# Mutational analysis of a nanobody designed against a cysteine hydrolase

The starting design was a nanobody (VHH) that could not be placed with confidence anywhere on its target, a cysteine hydrolase.

Target sequence: MKRALIVVDVQNEYFDGGALPISYPPHSFERIKTAISEAQKAEILIVFVQHTSLQKDAGAFVRGSYLWEFHDELKKLKPGLYIEKNHASSFAGTDLNYRLRTLGVDTVAIIGYMTQNCCDATARDASQLGFNVEFLSDANGTLAFSNEAGEVSAQELHQAFLVAQAFGFSRVLTLNEWIPLLKKETSCH

Starting nanobody sequence: EVQVVESGGGLVQPGGSLRLSCAASGFDLSGHLSFLGWYRQAPGNQHERVAIINSKGGTGYPDSVKGRFTISRDNAKNTGYLQMNSLKSEDTAVYYCATQKFVVWLRLLTYWGQGTQVTVSS

In silico complex, binder last:
């Protein structure tokens, strides 16, 4: 078993002063930082995924803008891989599958934003491509949504997509449940 | 339908101040996934977002205006504002208000105002 940690779209748009301020679960960014630190200690491949809007008039995720940059604390880190994407899934229109296969990765852990969007799409693509998928429930997050289909709170939206992930695509687990799994990986012969 | 109208532009000396207004109708500035942005475009330059206020009231500014510009919103009037202080000649531009909402796959539905000229000159 060889694991990669996929850090999806942890960009300034999702924080205070951004267009999409994450509100649930509480402390998701602290959990993301802890997951990265634990992956570094375990020498697990870390993939940073950055979303860029292709729309010329885009008001968010504009390449080169502050809000498009990774969160300041992540900007100081050097990932094992960097992927820029223009679609919800980190696999769509990128070489991520090829890169993971070349490195012998068979298991991906998903953290980042948003639970129901880029994280969900990435996890579903990974599952269909034959990866074992670990969806870290407290290191993903979202905010409240309202559109023509209805209105949901951040908590309702997050929980609904966790339930759907666990049914058919992913092992859904908390950060604290995930960390012990990293020690077992290093003793494989 | 959605309408966005800017006002408050004009001529001002360096170091001066202006307050721009952005009146919206048919669009809830405080709705989920909604935000208000102020943009500017000078001749020969690309447009630049100079302020954003999100649905939770969080604000953001680029370094070029941080500390001098303040975005705000009056939800009861569905109106946004841009307070511009310590104006410099390089702030001369047409200023646009944009009301925006994320709709599909992080795509934006954007409604622009007509623009208001701000000229900073001695």
């Amino acid at each position: 078993m060889k694991r990669a940690l996929i850090v999806v779209d942890v960009q300034n748009e999702y924080f205070d002063g951004g267009a999409l301020p994450i509100s649930y679960p509480p402390h998701s960014f602290e959990r993301i930082k802890t997951a990265i630190s634990e992956a570094q200690k375990a020498e697990i491949l870390i993939v940073f995924v950055q979303h860029t809007s292709l729309q010329k008039d885009a008001g968010a995720f504009v390449r080169g803008s502050y809000l498009w940059e990774f969160h300041d604390e992540l900007k100081k880190l050097k990932p094992g891989l960097y992927i820029e994407k223009n679609h919800a899934s980190s696999f769509a229109g990128t070489d991520l599958n090829y890169r993971l296969r070349t490195l012998g990765v068979d298991t991906v852990a998903i953290i980042g934003y948003m639970t129901q969007n880029c994280c969900d799409a990435t996890a579903r693509d990974a599952s269909q491509l034959g990866f074992n998928v670990e969806f870290l429930s407290d290191a993903n997050g979202t905010l409240a949504f309202s559109n023509e289909a209805g209105e949901v709170s951040a908590q309702e939206l997050h929980q609904a997509f966790l339930v759907a992930q666990a049914f058919g695509f992913s092992r859904v687990l908390t950060l604290n449940e995930w960390i012990p799994l990293l020690k077992k990986e290093t003793s494989c012969h | 339908e959605v309408q966005v109208v800017e006002s408050g532009g004009g001529l001002v000396q360096p170091g001066g101040s202006l307050r721009l207004s952005c009146a919206a109708s048919g669009f809830d500035l405080s709705g989920h996934l909604s935000f208000l942005g102020w943009y500017r475009q000078a001749p020969g330059n690309q447009h630049e977002r100079v302020a954003i206020i999100n649905s939770k009231g969080g604000t953001g500014y680029p370094d070029s205006v941080k500390g001098r510009f303040t975005i705000s919103r009056d939800n009861a009037k569905n109106t946004g504002y841009l307070q511009m202080n310590s104006l410099k000649s390089e702030d001369t531009a047409v200023y646009y208000c944009a009301t925006q909402k994320f709709v599909v796959w992080l795509r934006l539905l954007t409604y622009w105002g007509q623009g208001t000229q701000v000229t900073v000159s001695s």

Structures and outcomes were computed rather than measured, with binding changes reflecting how a structure prediction model scored each interface. Each variant was compared with the parent sequence, meaning the best design up to that point. Residues are numbered sequentially along each chain, without an antibody numbering scheme.

## 1. L106V

The CDR3 mutation L106V gave weaker predicted binding than the starting design. Valine is shorter than leucine and branches closer to the backbone, but neither design had a reliable pose, so no contact could explain the difference. The starting design remained the parent sequence.

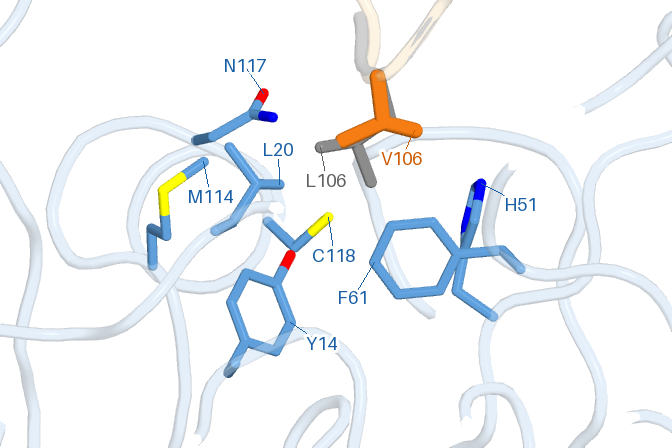
Binder mutation L106V, with the old side chain in gray, the new one in orange and target residues including L20, H51 and F61 in blue. Here and below, any dashes link polar atoms that lie close in one sampled model; the text follows the consensus of the predictions, so the two can differ.

## 2. N54T/G60L/L106A/R107N

N54T/G60L in CDR2, combined with L106A/R107N in CDR3, was inferior by the score. The variant added bulk at position 60, trimmed a hydrophobic side chain and removed a positive charge. Its placement was still uncertain, leaving the cause unresolved, and none of the mutations was kept.

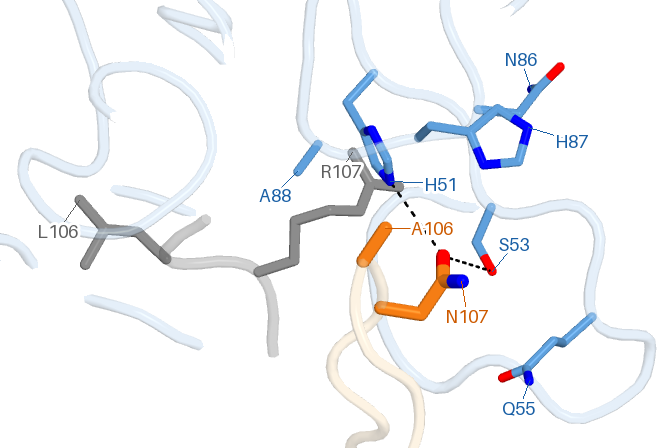
L106A/R107N near target H51, Q55 and H87, with the old binder superimposed on the new pose.

## 3. G31N/H32S/W105D/L108V

G31N/H32S in CDR1, together with W105D/L108V in CDR3, was predicted to be advantageous. The nanobody now adopted a well-defined pose, in which S32 lay against target A144 and hydrogen-bonded to its backbone. The other new residues made only glancing contacts: N31 with target S146, D105 with target A88 and V108 with target G59.

Serine may have fitted beside the target backbone more easily than histidine, although the individual contributions were not separated. This variant became the parent sequence.

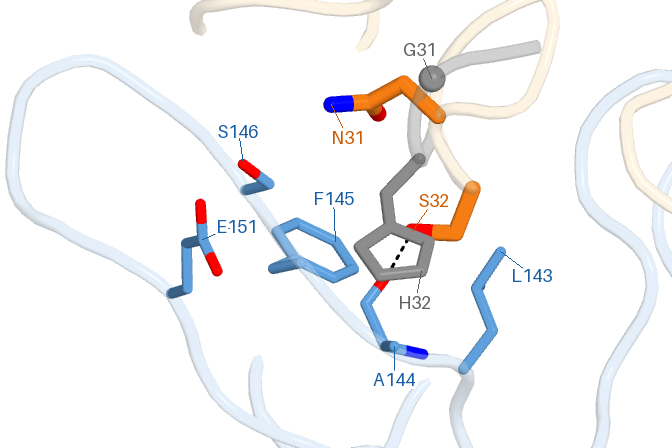
G31N/H32S beside target L143, A144, F145 and S146.

## 4. L106K/V108L

Predicted binding was much weaker with L106K/V108L in CDR3. In the parent sequence, L106 rested against the rings of target H51 and F61, while V108 grazed target G59; the variant had no dependable pose. A charged lysine was plausibly ill suited to that aromatic surface, but the return to a larger residue at 108 could also have contributed. Both mutations were discarded.

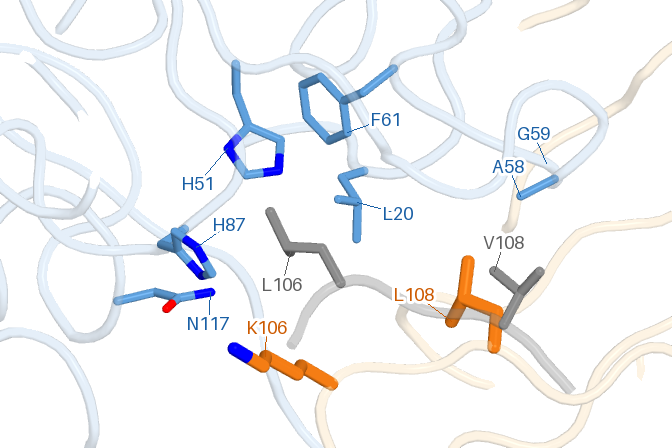
L106K/V108L overlaid on the parent pose, near target H51, G59 and F61.

## 5. F102W

The predicted effect of F102W in CDR3 was negative. F102 had nestled among target A19, L20 and A60, and with tryptophan the nanobody could no longer be placed reliably. Both residues are aromatic, which suggested that this nonpolar patch was sensitive to ring size or shape. Phenylalanine was retained.

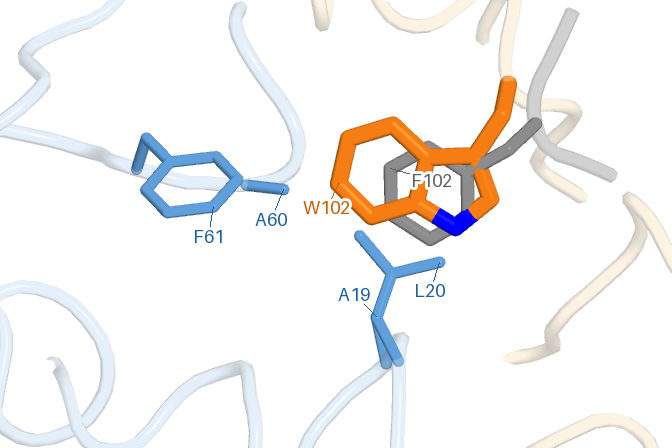
F102W among target A19, L20, A60 and F61.

## 6. F35I/Q100Y

F35I/Q100Y, spanning CDR1 and CDR3, was predicted to be severely damaging. Binder F35 had covered target A19 and G59, whereas Q100 only brushed G59, and the variant lacked a settled binding mode. Either the loss of a flat ring at 35 or the added bulk at 100 might have been responsible. The parent sequence was unchanged.

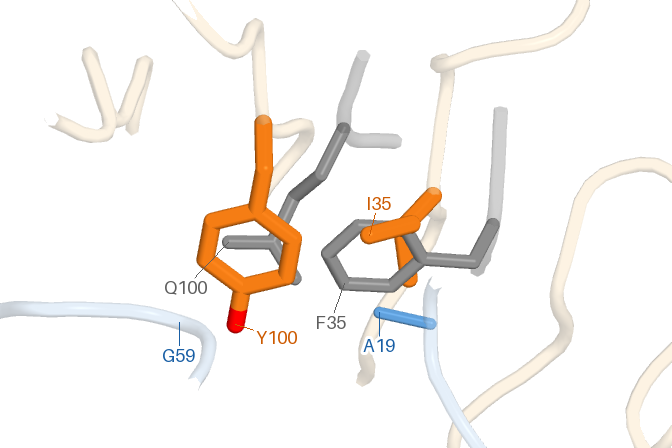
F35I/Q100Y next to target A19 and G59.

## 7. N31T

With N31T in CDR1, predicted binding became much stronger. N31 had made marginal contact with target S146, and T31 made no persistent target contact at all. Elsewhere, binder S32 gained a hydrogen bond to the backbone of target S146, and D105 gained one to the backbone of target A88, while F35 lost its packing against target G59.

The benefit therefore appeared indirect, perhaps arising from a shift in how the loops sat in this particular sequence. N31T was carried forward.

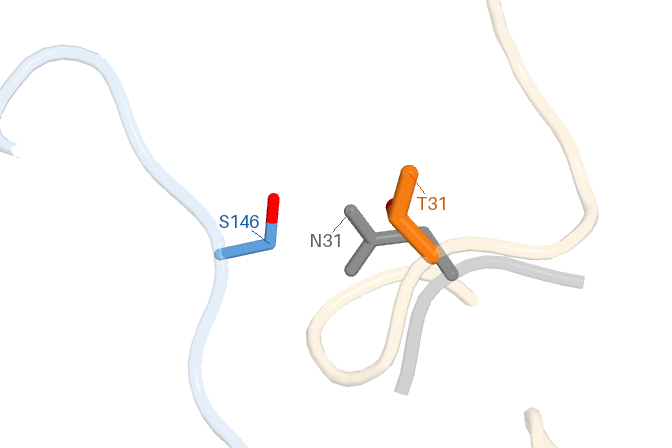
N31T beside target S146.

## 8. F35I

F35I alone was far inferior to the parent sequence by the score and was not kept. The phenyl ring had rested on target A19, and no reliable pose remained after its replacement. Isoleucine is also hydrophobic, so the reach or flat face of phenylalanine probably mattered. This result suggested that F35I could have accounted for the decline in variant 6, without establishing that Q100Y was harmless.

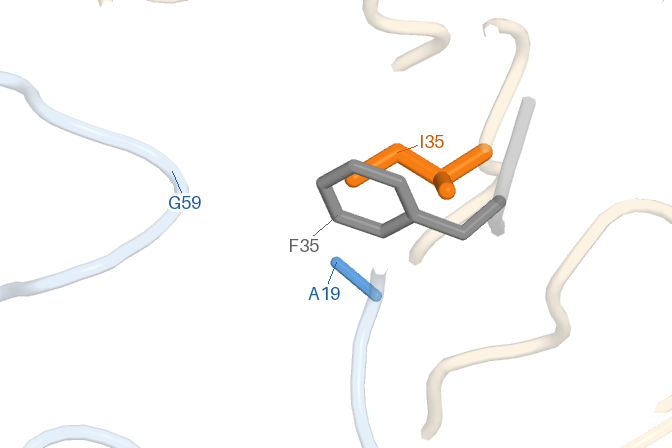
F35I opposite target A19 and G59.

## 9. I52R/R107G

I52R/R107G, in CDR2 and CDR3, had a strongly negative predicted effect. I52 had made nonpolar contacts with target A19 and L67, and R107 had lightly touched target Q55. The variant could not be positioned with confidence. A long, charged arginine was a likely mismatch for the hydrophobic site, although glycine might also have loosened CDR3. Neither mutation was adopted.

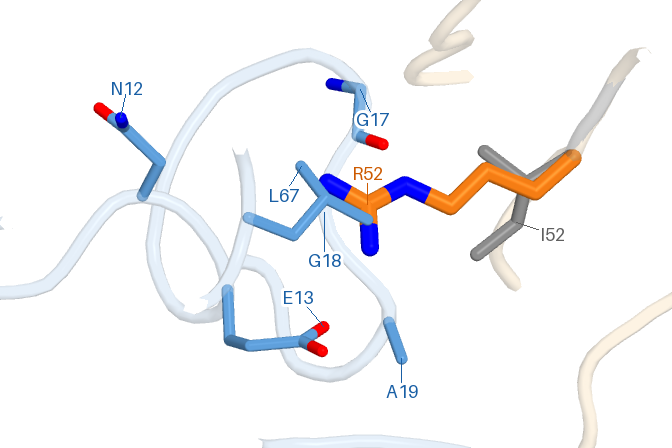
I52R superimposed on the parent pose, near target G18, A19 and L67.

## 10. N54D/K56I

The CDR2 pair N54D/K56I greatly weakened predicted binding. In the parent sequence, N54 hydrogen-bonded to the backbone of target G18 and lay against P21, while K56 ran along target P21 and S23. The mutations left the pose undefined.

Aspartate normally cannot donate a side-chain hydrogen bond as asparagine does, and isoleucine lacks the reach and charge of lysine. Either difference could have mattered, and both original residues stayed.

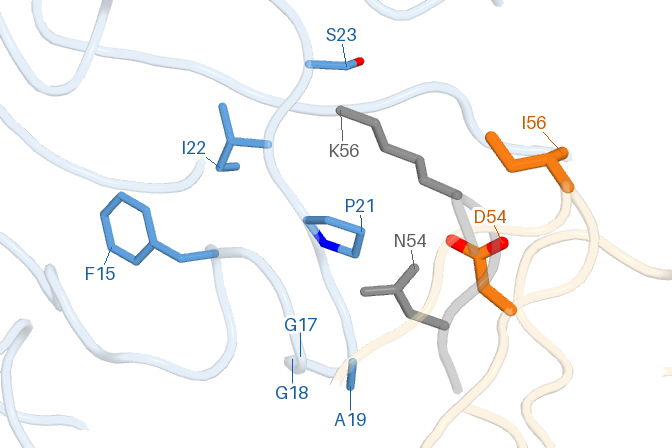
N54D/K56I along the target loop containing G18, P21 and S23.

## 11. G60H

G60H in CDR2 was superior by the score. Glycine had scarcely reached target G17, whereas histidine packed against G17, Y66 and L67. The ring seemed to fill vacant space between a target loop and a neighboring helix. The gain came despite loss of the hydrogen bond between binder S32 and the backbone of target S146, and H60 entered the parent sequence.

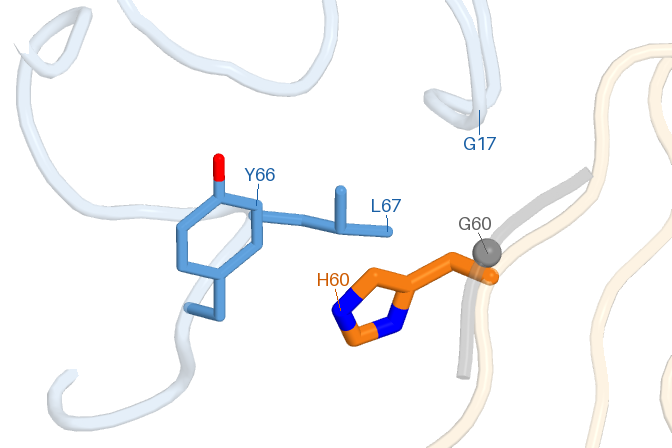
G60H with target G17, Y66 and L67.

## 12. S32M/T59L

S32M/T59L, in CDR1 and CDR2, was predicted to be highly damaging. S32 had sat against target A144 and hydrogen-bonded to its backbone, while T59 only skimmed target G17. No trustworthy pose was obtained for the variant, which was set aside. Methionine may have been too long for a position so close to the target backbone, but an effect of T59L could not be excluded.

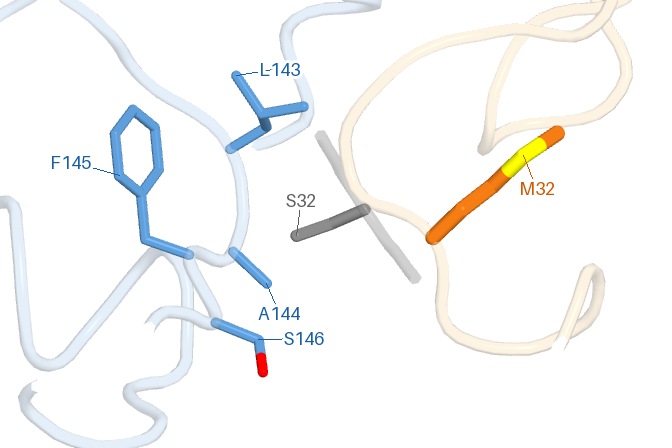
S32M overlaid on the parent pose, beside target L143 through S146.

## 13. S32N

S32N in CDR1 was predicted to be tolerated, with essentially no change. Asparagine preserved the packing against target A144 but lost the hydrogen bond to its backbone. That bond thus appeared dispensable here, at least with another compact polar residue in place. The parent sequence kept serine.

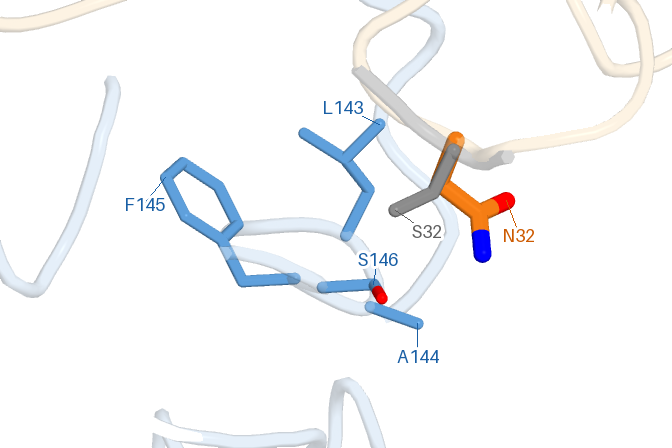
S32N alongside target A144, F145 and S146.

## 14. T31N/V104A

The predicted effect of T31N/V104A, in CDR1 and CDR3, was positive. Where T31 had lacked a stable contact, N31 hydrogen-bonded to the backbone of target S146. Neither valine nor alanine at 104 consistently touched the target, and binder V108 lost its packing on target G59.

Because the opposite change at 31 had been strongly favored in variant 7, asparagine was not simply the preferred residue. Its value may have depended on H60 or A104, or V104A may have helped indirectly. Both mutations were carried forward.

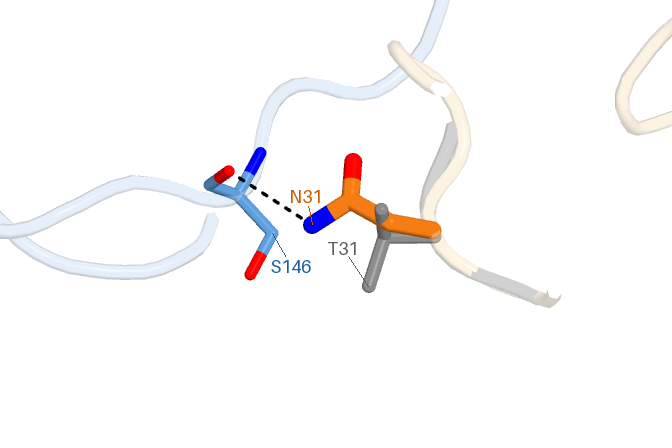
T31N next to target S146.

## 15. S32T/L33V

Predicted binding was weaker with S32T/L33V in CDR1. T32 kept both the packing and the backbone hydrogen bond at target A144. V33 retained the contact that L33 had made with target F145 and added one with L20, while binder V108 regained its packing on target G59. These contacts did not explain the decline, and the variant was dropped.

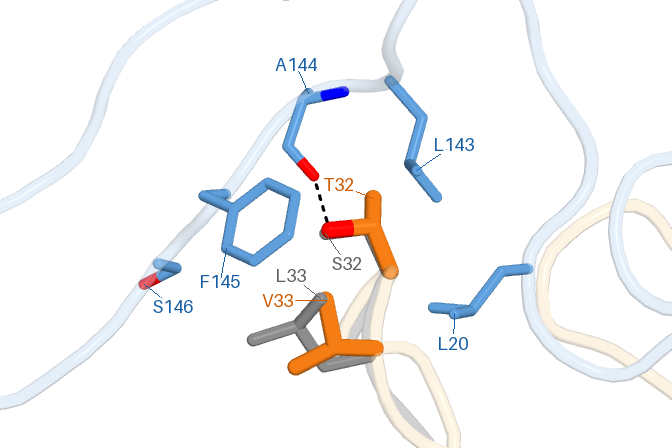
S32T/L33V near target L20, A144 and F145.

## 16. V108P

V108P in CDR3 scored far below the parent sequence and was not retained. The backbone of V108 had formed a hydrogen bond with target Q55, and the proline variant had no clear placement. Proline lacks an amide hydrogen and restricts backbone geometry, so it may have disrupted that bond or displaced the neighboring L106 and R107.

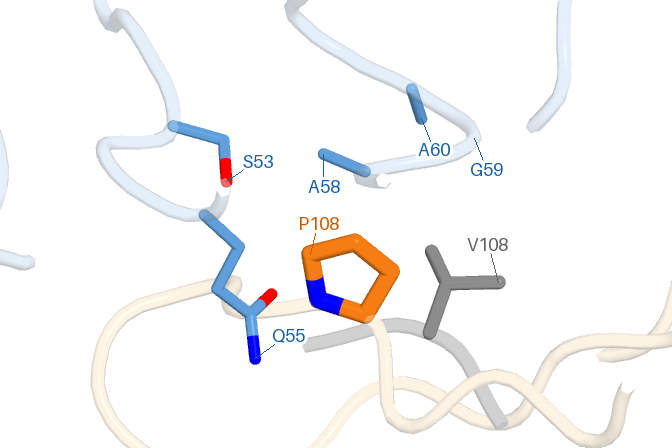
V108P near target Q55, A58 and G59.

## Final design and predicted target preferences

Variant 14 was the best of the series, with much stronger predicted binding than the starting design and a confidently modelled interface. It differed from the start by G31N/H32S/G60H/V104A/W105D/L108V.

Final nanobody sequence: EVQVVESGGGLVQPGGSLRLSCAASGFDLSNSLSFLGWYRQAPGNQHERVAIINSKGGTHYPDSVKGRFTISRDNAKNTGYLQMNSLKSEDTAVYYCATQKFVADLRVLTYWGQGTQVTVSS

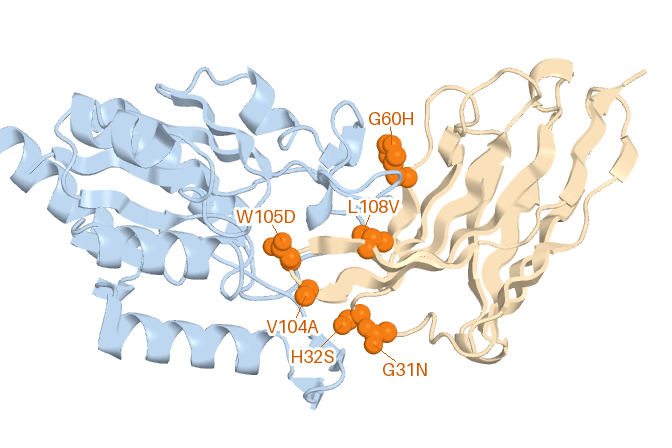
The final complex, with the target in pale blue, the binder in pale orange and side chains that differ from the start as orange spheres.

The predictions favored a hydrophobic center built around target A19, L20 and G59 through F61. Binder F35 covered A19 and G59, I52 bridged A19 and L67, F102 contacted A19, L20, A60 and F61, and L106 lay on H51 and F61. Phenylalanine was preferred to isoleucine at 35 and to tryptophan at 102. Histidine at 60 extended the packing to target G17, Y66 and L67, and L33 rested on target F145.

Around this center, the favored design offered polar side chains to the target backbone: binder N31 to S146, S32 to A144, N54 to G18 and framework R49 to G59. Serine or asparagine suited position 32, whereas the choice at 31 appeared to depend on context. Binder K56 lay against target P21, and both R107 and the backbone of V108 engaged target Q55.

The predictions argued against proline at 108. Less certainly, because these mutations came in combinations, they also disfavored charge at 52, 54 or 106 and a long side chain at 32. Additional contacts alone did not guarantee stronger predicted binding.